The starting design was an antibody Fv set against an F5/8 type C domain-containing protein from Panheteroptera, with the target shown possibly representing a single domain. All structures and binding outcomes described here were predicted by computation, and none was measured. Residues are numbered sequentially along each chain, not by an antibody convention.

Target sequence: MDLINNISVSSVLNRDSKTFGKKNIIDGSSDTCWHSAEGTPQWVKFSFKEDVTIKGFEIQFQGGFAGKQCTFKNHTAHNEEEQFYSEDINGVQKFLLTKPMAGNIFSFHFETSTDFFGRIVIYGVKFLFDDS

Starting design: VH: EVQLQESGPSLVKPSQTLSLTCSVTGDTRSSGYLSWIRKFPGNKLEYMGYILLRGVTEYHPSLKSRISITRDTSKNQHYLQLSSVTTEDTATYYCANQSRNYWGEGTLVTVSA VL: DIVLTQSPATLSVTPGDSVSLSCRASQSVGNRLHWYQQKSHESPRLLIKYPSERLSGIPSRFSGSGSGTDFTLSINSVETEDFGMYFCQQTEGDQYTFGGGTKLEIK

The predicted pose of the binder on its target:
Amino acid sequence: MDLINNISVSSVLNRDSKTFGKKNIIDGSSDTCWHSAEGTPQWVKFSFKEDVTIKGFEIQFQGGFAGKQCTFKNHTAHNEEEQFYSEDINGVQKFLLTKPMAGNIFSFHFETSTDFFGRIVIYGVKFLFDDS
Amino acid sequence: EVQLQESGPSLVKPSQTLSLTCSVTGDTRSSGYLSWIRKFPGNKLEYMGYILLRGVTEYHPSLKSRISITRDTSKNQHYLQLSSVTTEDTATYYCANQSRNYWGEGTLVTVSA
Amino acid sequence: DIVLTQSPATLSVTPGDSVSLSCRASQSVGNRLHWYQQKSHESPRLLIKYPSERLSGIPSRFSGSGSGTDFTLSINSVETEDFGMYFCQQTEGDQYTFGGGTKLEIK
Repeated sequence: MDLINNISVSSVLNRDSKTFGKKNIIDGSSDTCWHSAEGTPQWVKFSFKEDVTIKGFEIQFQGGFAGKQCTFKNHTAHNEEEQFYSEDINGVQKFLLTKPMAGNIFSFHFETSTDFFGRIVIYGVKFLFDDS
Repeated sequence: EVQLQESGPSLVKPSQTLSLTCSVTGDTRSSGYLSWIRKFPGNKLEYMGYILLRGVTEYHPSLKSRISITRDTSKNQHYLQLSSVTTEDTATYYCANQSRNYWGEGTLVTVSA
Repeated sequence: DIVLTQSPATLSVTPGDSVSLSCRASQSVGNRLHWYQQKSHESPRLLIKYPSERLSGIPSRFSGSGSGTDFTLSINSVETEDFGMYFCQQTEGDQYTFGGGTKLEIK
């Protein structure tokens, strides 16, 4: 939370940012969520106040609205990215990058969803930092 | 294999609350998510709303004042309550997981004096 | 409210005939229009998401087309298992409205 400057998302269901908006991804509550509109791809972009080194992340989806073919991208110089595949479950899922990524602008891209209509529901995202 | 089964009274009097249960078996991955759809006489379908695992709901705007969808994740059951019913609420009620195209068999509820 | 009008209300055909079912929206829904089937003694099921994307396992004799306000579901060479109700649904607005349905029945 303290390290994140801004979040943007591809869409919000019914444009209801109060109920389903981007702030729910990092508000520390597992009872609130970001709910995308229909269609693929869906994405979430994070900007950090300063450069960080990310070694992994945790995501909690709603089962039935989980990412399937997903990509984590570093938009800072050199445009690093790594594909990951999430399970269609309600539980928190942890992903470790094959190598840490340094930068200050990153995004998740959900190329496909377990929802037939392409929707994504995320209760929370937590980054795992490499502070060494 | 996922199975959905609706249950509850088949006859409800006007002004009362219609209450239905959906029991879910075989779905260990998306439990807590469920939608309700109803089919009126004359074959018109109406989406009613859904609930997510953490209790977040989305309701059809015309039903918002009368509908409550809840769940008990420990029992794998979901509940529909529709208050102040009239004869126009007579319909076959389905529970469904629309994201994976699973549907219950439906249960007819008649609202009659 | 977005109203979906399906026509005809009933379509009586012989197996082997080819048919087209119409769905018209009261205002544009873009491409957020889907088709469901409900066979006799079965629950509804999604056949085609968006105007033309068949779900896995749906026979190629089913096809969809259209955008905006006018949409068509086509069945090339109807088979006996195809008889039943067909519904369109829009998901552009927050009501997720269904059409009134077309009954496909044997002549």

The Fv sat mainly on loops of the target. Heavy-chain CDR-H2 lay against target F20, D31 and Q62, while CDR-H3 reached target G64, D88 and F116. Light-chain H34, L46, K49 and L55 gathered around target F116 and F117, and light-chain R32 and T91 engaged target E38. Each mutant was built on, and compared with, the best design at that point, termed the baseline.

In the mutant combining heavy-chain Y33→W and light-chain T91→R, the predicted interaction with the target was strengthened. The tryptophan in CDR-H1 kept the tyrosine's contact with target F65. In CDR-L3, the threonine's hydrogen bond to target E38 gave way to a salt bridge, and the longer arginine also reached target F117. These additions plausibly outweighed its closeness to the like-charged target R119, although the two mutations were not separated here. This mutant became the baseline.

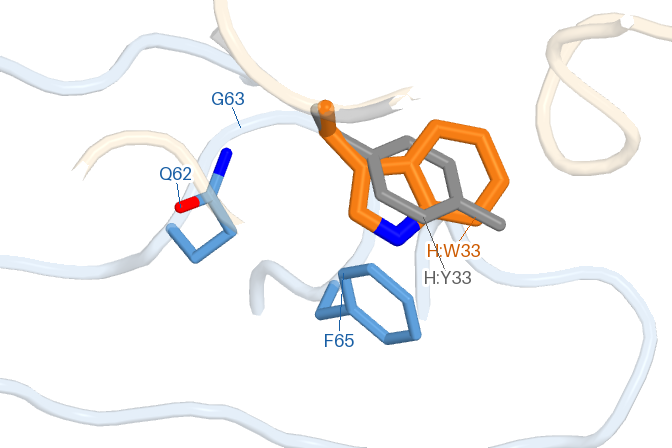
Heavy-chain Y33→W near target Q62, G63 and F65, with the old side chain in gray, the new one in orange and target residues in blue. Dashes in these pictures mark polar contacts in a single prediction; the discussion ignores those that don't recur across predictions.

Heavy-chain R54→F and N101→G were examined together, and predicted binding improved. The arginine in CDR-H2 had formed a salt bridge with target D31 and a hydrogen bond to the backbone of target S30. The phenylalanine gave these up to rest against target F20, D31, T32, C33 and Y123, a patch that may suit a nonpolar ring better than a charge. The glycine in CDR-H3 largely relinquished target F116. The pose also shifted, bringing heavy-chain W33 against target L13 and R119, so no single contact could be credited. Both mutations were carried forward.

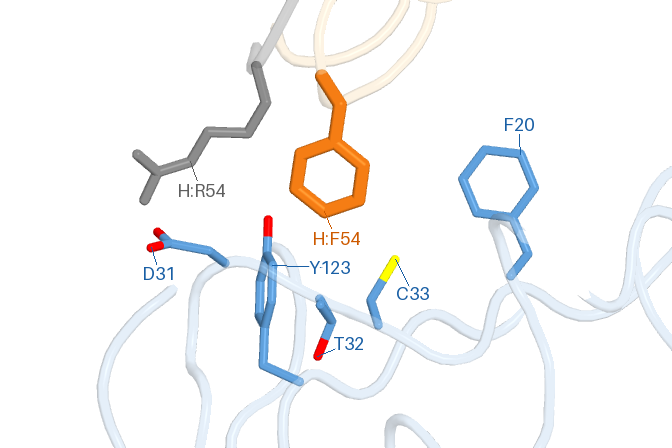
Heavy-chain R54→F among target F20, D31, T32, C33 and Y123, with the old binder laid onto the new pose.

With heavy-chain S99→G introduced, the predicted affinity rose. This CDR-H3 serine had hydrogen-bonded to target D115, and its backbone had paired with that of target F116. Glycine kept only the backbone pairing, while light-chain K49 gained contact with target F116. Removing the side chain may have let the loop settle more comfortably against the target, at the cost of a dispensable hydrogen bond. The glycine was retained.

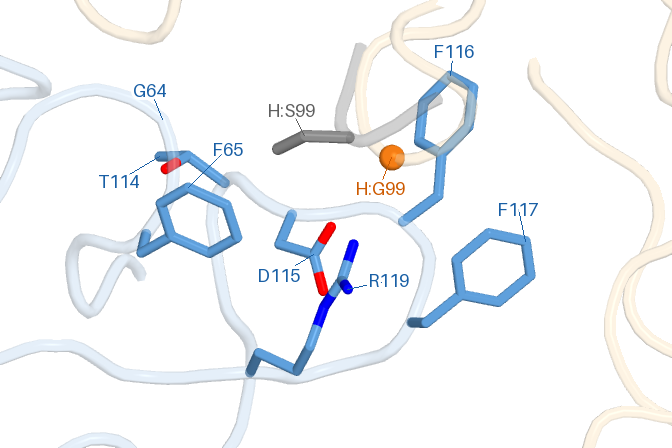
Heavy-chain S99→G beside target G64, F65, T114 to F117 and R119.

In this binder, heavy-chain L52→Y and L53→W with light-chain R32→H and K49→W greatly reduced predicted binding. Heavy-chain W53 made far more contact than the leucine had, including hydrogen bonds to target Q62 and Y123. However, heavy-chain position 52 lost target F20, and heavy-chain F54 lost target D31 and T32. The light-chain mutations also removed hydrogen bonds to the backbones of target E38 and F116. The bulkier residues may have displaced better contacts than they supplied, and the baseline stood.

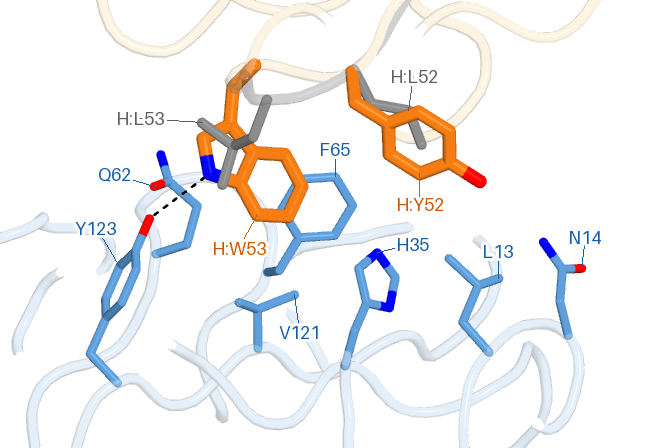
Heavy-chain L53→W and L52→Y near target L13, H35, Q62, F65 and Y123, with the old binder laid onto the new pose.

In the heavy-chain G99→E mutant, the modelled interaction was weakened. The glutamate lay against target D115, the backbone pairing with target F116 disappeared, and the pose shifted. Placing one acid beside another was probably unfavorable, as was adding bulk where even serine had fared worse than glycine. Glycine therefore stayed.

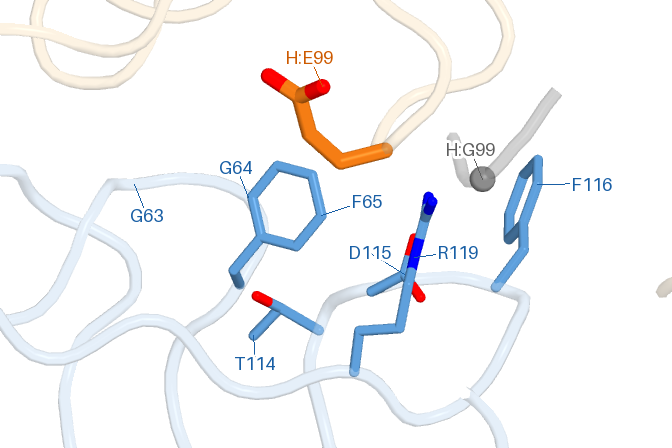
Heavy-chain G99→E near target G64, F65, D115, F116 and R119.

When heavy-chain W33→Y, L53→D and G101→E were combined with light-chain L55→F, predicted binding worsened. The restored tyrosine still met target F65, and light-chain F55 still met target F116. The aspartate contacted target Q62, where the leucine had been only loosely engaged, while the glutamate merely grazed target F117. Heavy-chain F54 again lost target D31 and T32, and heavy-chain R100 lost target G64. These losses may have outweighed new polar contacts made by the light chain. None of the mutations was kept.

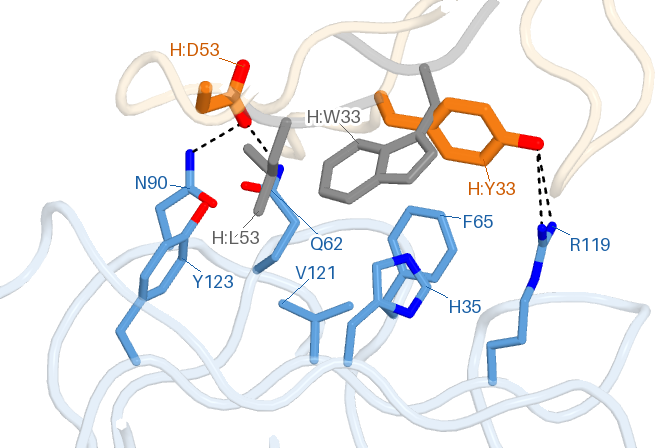
Heavy-chain W33→Y and L53→D near target H35, Q62, F65, R119 and Y123.

With heavy-chain F54→M and R100→I, the computed affinity fell sharply. Methionine touched target Y123 in place of the patch that the ring had covered. Isoleucine in CDR-H3 could not reproduce the arginine's salt bridge with target D88, and it also lost target G64. The pose shifted, suggesting that one or both original residues had anchored it. The baseline was unchanged.

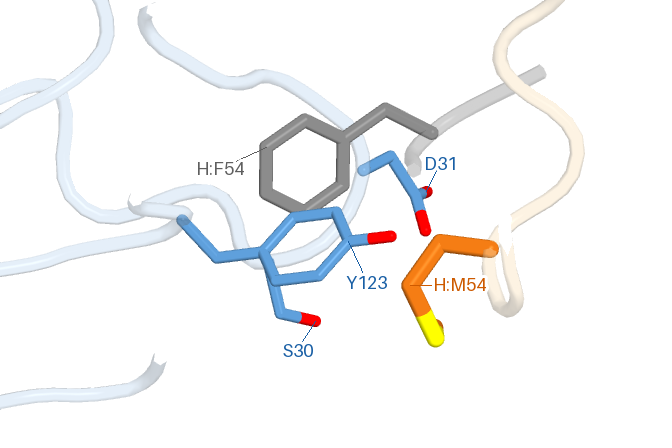
Heavy-chain F54→M near target S30, D31 and Y123, with the old binder laid onto the new pose.

On its own, light-chain R91→S reduced predicted binding. Like the original threonine, serine hydrogen-bonded to target E38, but it offered neither the salt bridge nor the contact with target F117. Light-chain R32 formed a salt bridge with target E38 instead, without making up the loss. The arginine's length and charge thus appeared to be worth its proximity to target R119, and it was kept.

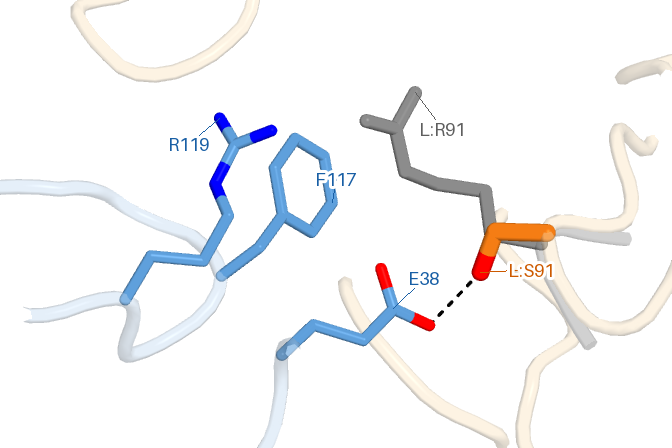
Light-chain R91→S near target E38, F117 and R119.

In the heavy-chain Q98→M mutant, the predicted interaction was essentially preserved. Both side chains at this CDR-H3 position only brushed target F116 and F117, so exchanging a polar amide for a nonpolar group probably had little to act on. The baseline kept its glutamine.

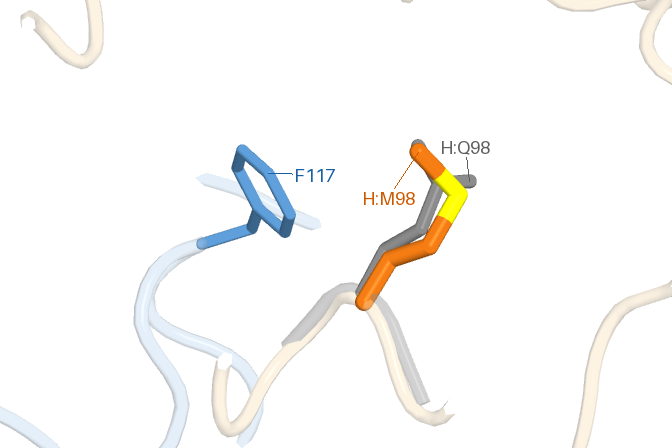
Heavy-chain Q98→M beside target F117.

For heavy-chain S30→D with light-chain L55→Y, predicted binding worsened markedly. The aspartate in CDR-H1, like the serine, only skirted the target loop around Q62 and G63. The tyrosine in CDR-L2 still met target F116, but light-chain K49 no longer rested against that ring, and light-chain L46 lost target F117. Crowding around the two phenylalanines was one possible cause, although a penalty from the new charge could not be excluded. Both mutations were discarded.

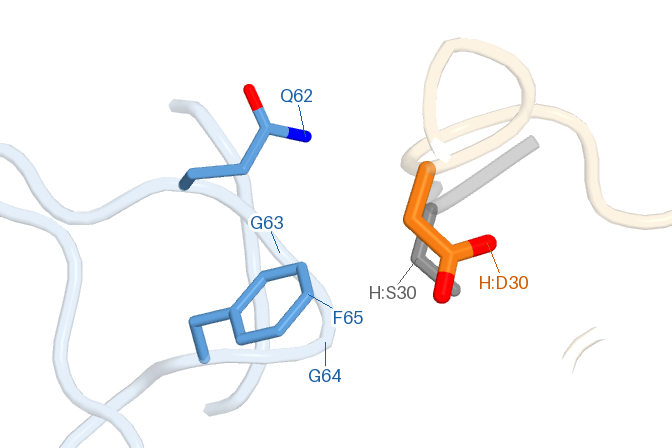
Heavy-chain S30→D beside target Q62, G63, G64 and F65.

With heavy-chain R29→K and Y50→I and light-chain R32→F and Y96→F introduced, the expected affinity held roughly steady. Heavy-chain position 29 lost its salt bridge with target D88, and heavy-chain position 50 lost its hydrogen bond to target N14. Light-chain F32 stayed against target E38 without the arginine's hydrogen bond, and light-chain position 96 remained peripheral. These polar contacts were apparently dispensable, or else offset by gains such as heavy-chain L53 meeting target C33. The baseline was not replaced.

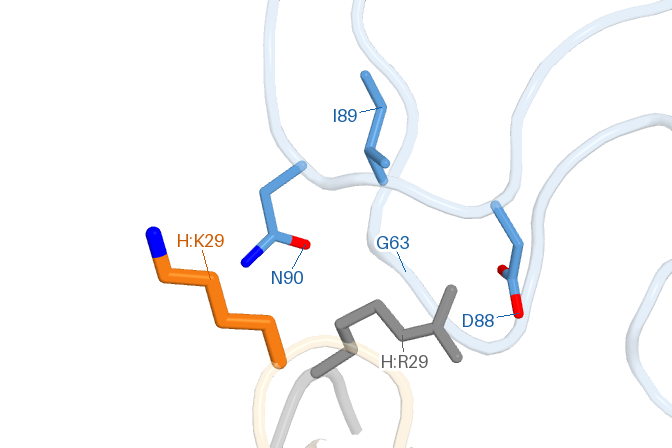
Heavy-chain R29→K near target G63, D88, I89 and N90.

Together, heavy-chain S31→G and L52→I and light-chain P51→A boosted predicted binding. The isoleucine kept the leucine's contact with target F20 but gave up target L13, which heavy-chain W33 now reached. The glycine came only lightly against target Q62, and light-chain position 51 made no steady contact before or after. Its neighbor, light-chain Y50, gained contact with target F117. The benefit may therefore have come indirectly, from small adjustments of the loops. All three mutations entered the baseline.

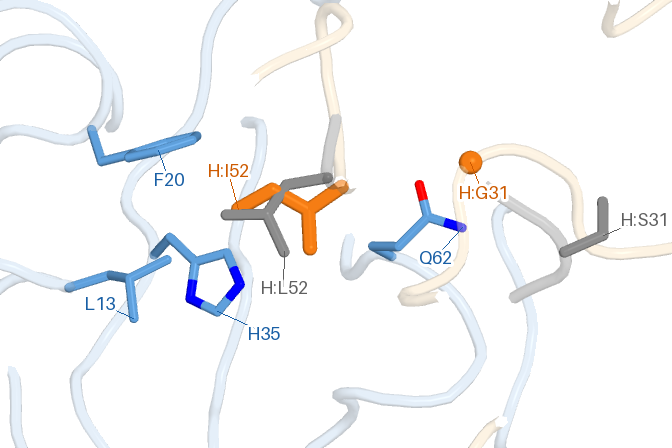
Heavy-chain L52→I and S31→G near target L13, F20, H35 and Q62.

In the mutant carrying heavy-chain F54→H and light-chain R32→I, the predicted interaction was weakened. Histidine, although aromatic, is smaller and more polar than phenylalanine, and it retained only a faint contact with target D31. The isoleucine in CDR-L1 lost the hydrogen bond to the backbone of target E38. Because that bond had earlier been removed without net cost, the uncovered patch around target F20 seemed the likelier cause. Neither mutation was adopted.

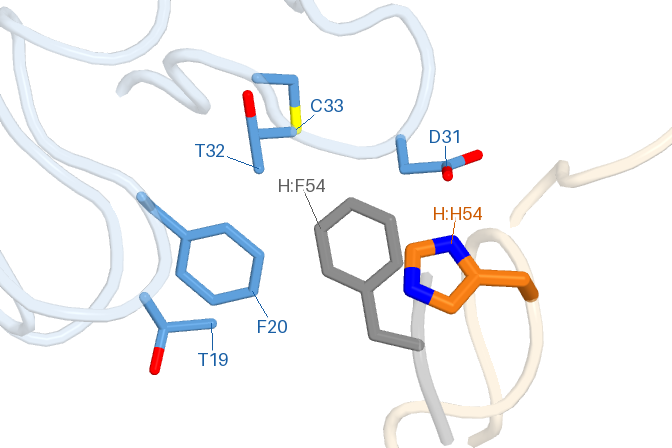
Heavy-chain F54→H near target T19, F20, D31, T32 and C33.

Heavy-chain R29→I, L34→W and Q98→M were then combined with light-chain Y50→W, and predicted binding improved. The tryptophan in CDR-L2 lay against target G39 and F117, whose backbones the tyrosine had hydrogen-bonded. Heavy-chain I29 gave up the salt bridge with target D88, heavy-chain position 34 remained out of contact, and heavy-chain M98, neutral when tested alone, stayed marginal. A broader ring over target F117 may have helped, but the contacts did not clearly explain the gain. This mutant became the baseline.

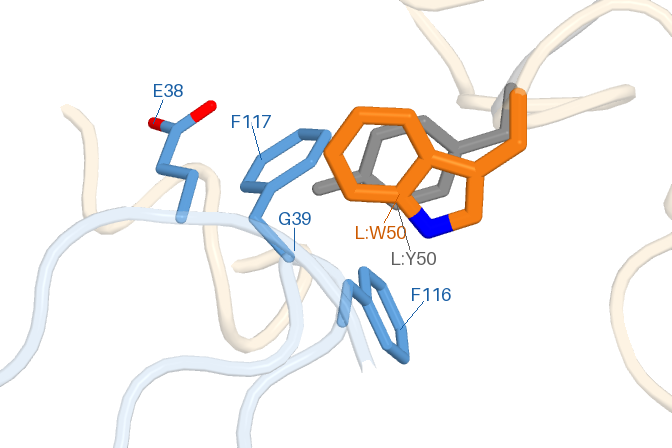
Light-chain Y50→W near target E38, G39, F116 and F117.

With heavy-chain G31→P, G32→D and L53→Y and light-chain R32→Y, the modelled affinity fell steeply. Heavy-chain D32 and Y53 made firmer contact than their predecessors, with target Q62 and Y123 respectively, while the proline only grazed target G63. Light-chain Y32 preserved the hydrogen bond to target E38 and added contact with target G39. Heavy-chain R100 lost target G64, but the contacts otherwise gave little reason for so large a fall. Replacing two adjacent glycines may have strained CDR-H1. The baseline was retained.

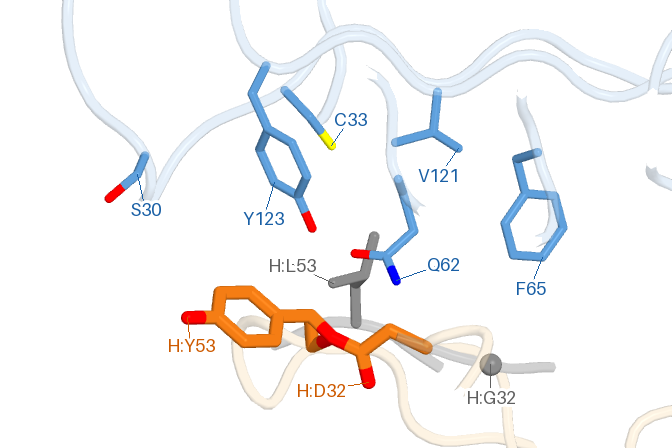
Heavy-chain L53→Y and G32→D near target C33, Q62, F65 and Y123.

As a single mutation, heavy-chain I52→Y reduced predicted binding. The tyrosine reached target L13 and H35 as well as F20, but heavy-chain V56 lost its own contact with target F20. The site seemed better suited to a compact aliphatic side chain that left room for its neighbors, consistent with the earlier mutant bearing tyrosine here. Isoleucine stayed.

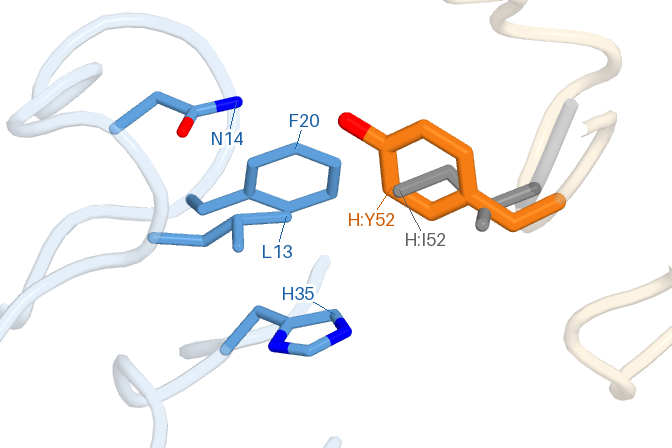
Heavy-chain I52→Y among target L13, N14, F20 and H35.

In the heavy-chain G31→N, F54→P and M98→L mutant, the predicted interaction was weakened. Unlike glycine, the asparagine hydrogen-bonded to target N90 and Y123, and the leucine was as peripheral as the methionine. Proline, however, kept only a slight contact with target F20 from the whole patch beneath the phenylalanine. The new hydrogen bonds presumably could not compensate, and the baseline stood.

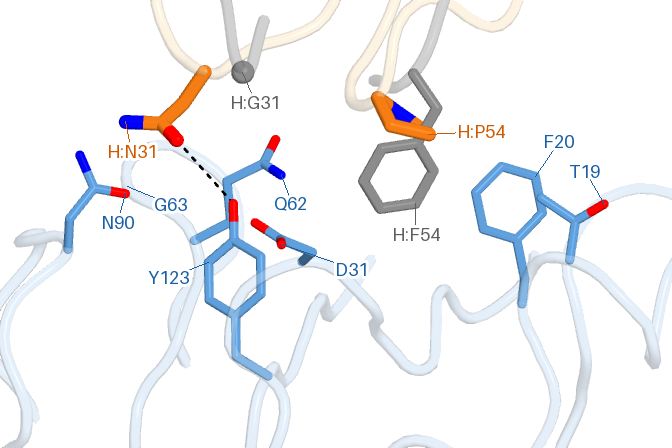
Heavy-chain F54→P and G31→N near target F20, D31, Q62, N90 and Y123.

The best design overall was therefore the mutant that introduced heavy-chain R29→I, L34→W and Q98→M with light-chain Y50→W. It also inherited heavy-chain S31→G, Y33→W, L52→I, R54→F, S99→G and N101→G, and light-chain P51→A and T91→R. It was predicted to bind far better than the starting design, and its interface was modelled with confidence.

Final design: VH: EVQLQESGPSLVKPSQTLSLTCSVTGDTISGGWWSWIRKFPGNKLEYMGYIILFGVTEYHPSLKSRISITRDTSKNQHYLQLSSVTTEDTATYYCANMGRGYWGEGTLVTVSA VL: DIVLTQSPATLSVTPGDSVSLSCRASQSVGNRLHWYQQKSHESPRLLIKWASERLSGIPSRFSGSGSGTDFTLSINSVETEDFGMYFCQQREGDQYTFGGGTKLEIK

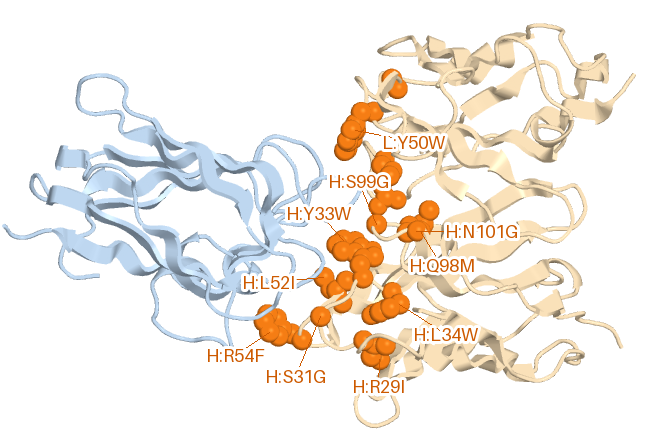
The whole final complex, with the target in pale blue, the binder in pale orange and side chains that differ from the start as orange spheres.

Taken together, the predictions favored a binder that covered the target's exposed phenylalanines with well-fitted nonpolar side chains. Around target F20, this meant phenylalanine at heavy-chain position 54, extending over target D31, T32 and C33, with compact aliphatic residues at heavy-chain positions 52 and 56. Heavy-chain W33 covered target F65, while light-chain H34, L46, W50 and L55 enclosed target F116 and F117. The clearest preferences, each supported by single mutations, were for glycine at heavy-chain position 99, whose backbone paired with target F116, and for arginine at light-chain position 91, opposite target E38. Heavy-chain R100 supplied a further salt bridge to target D88, whereas the one from heavy-chain R29 appeared expendable.

The predictions disfavored an acid at heavy-chain position 99, beside target D115, and tyrosine at heavy-chain position 52. On the weaker evidence of combined mutations, they also disfavored replacing heavy-chain F54, R100 or the CDR-H1 glycines, placing large aromatics or aspartate at heavy-chain position 53, and enlarging light-chain L55. Additional contacts were often not enough to improve predicted binding, particularly when they came at the expense of the fit around target F20, F116 and F117.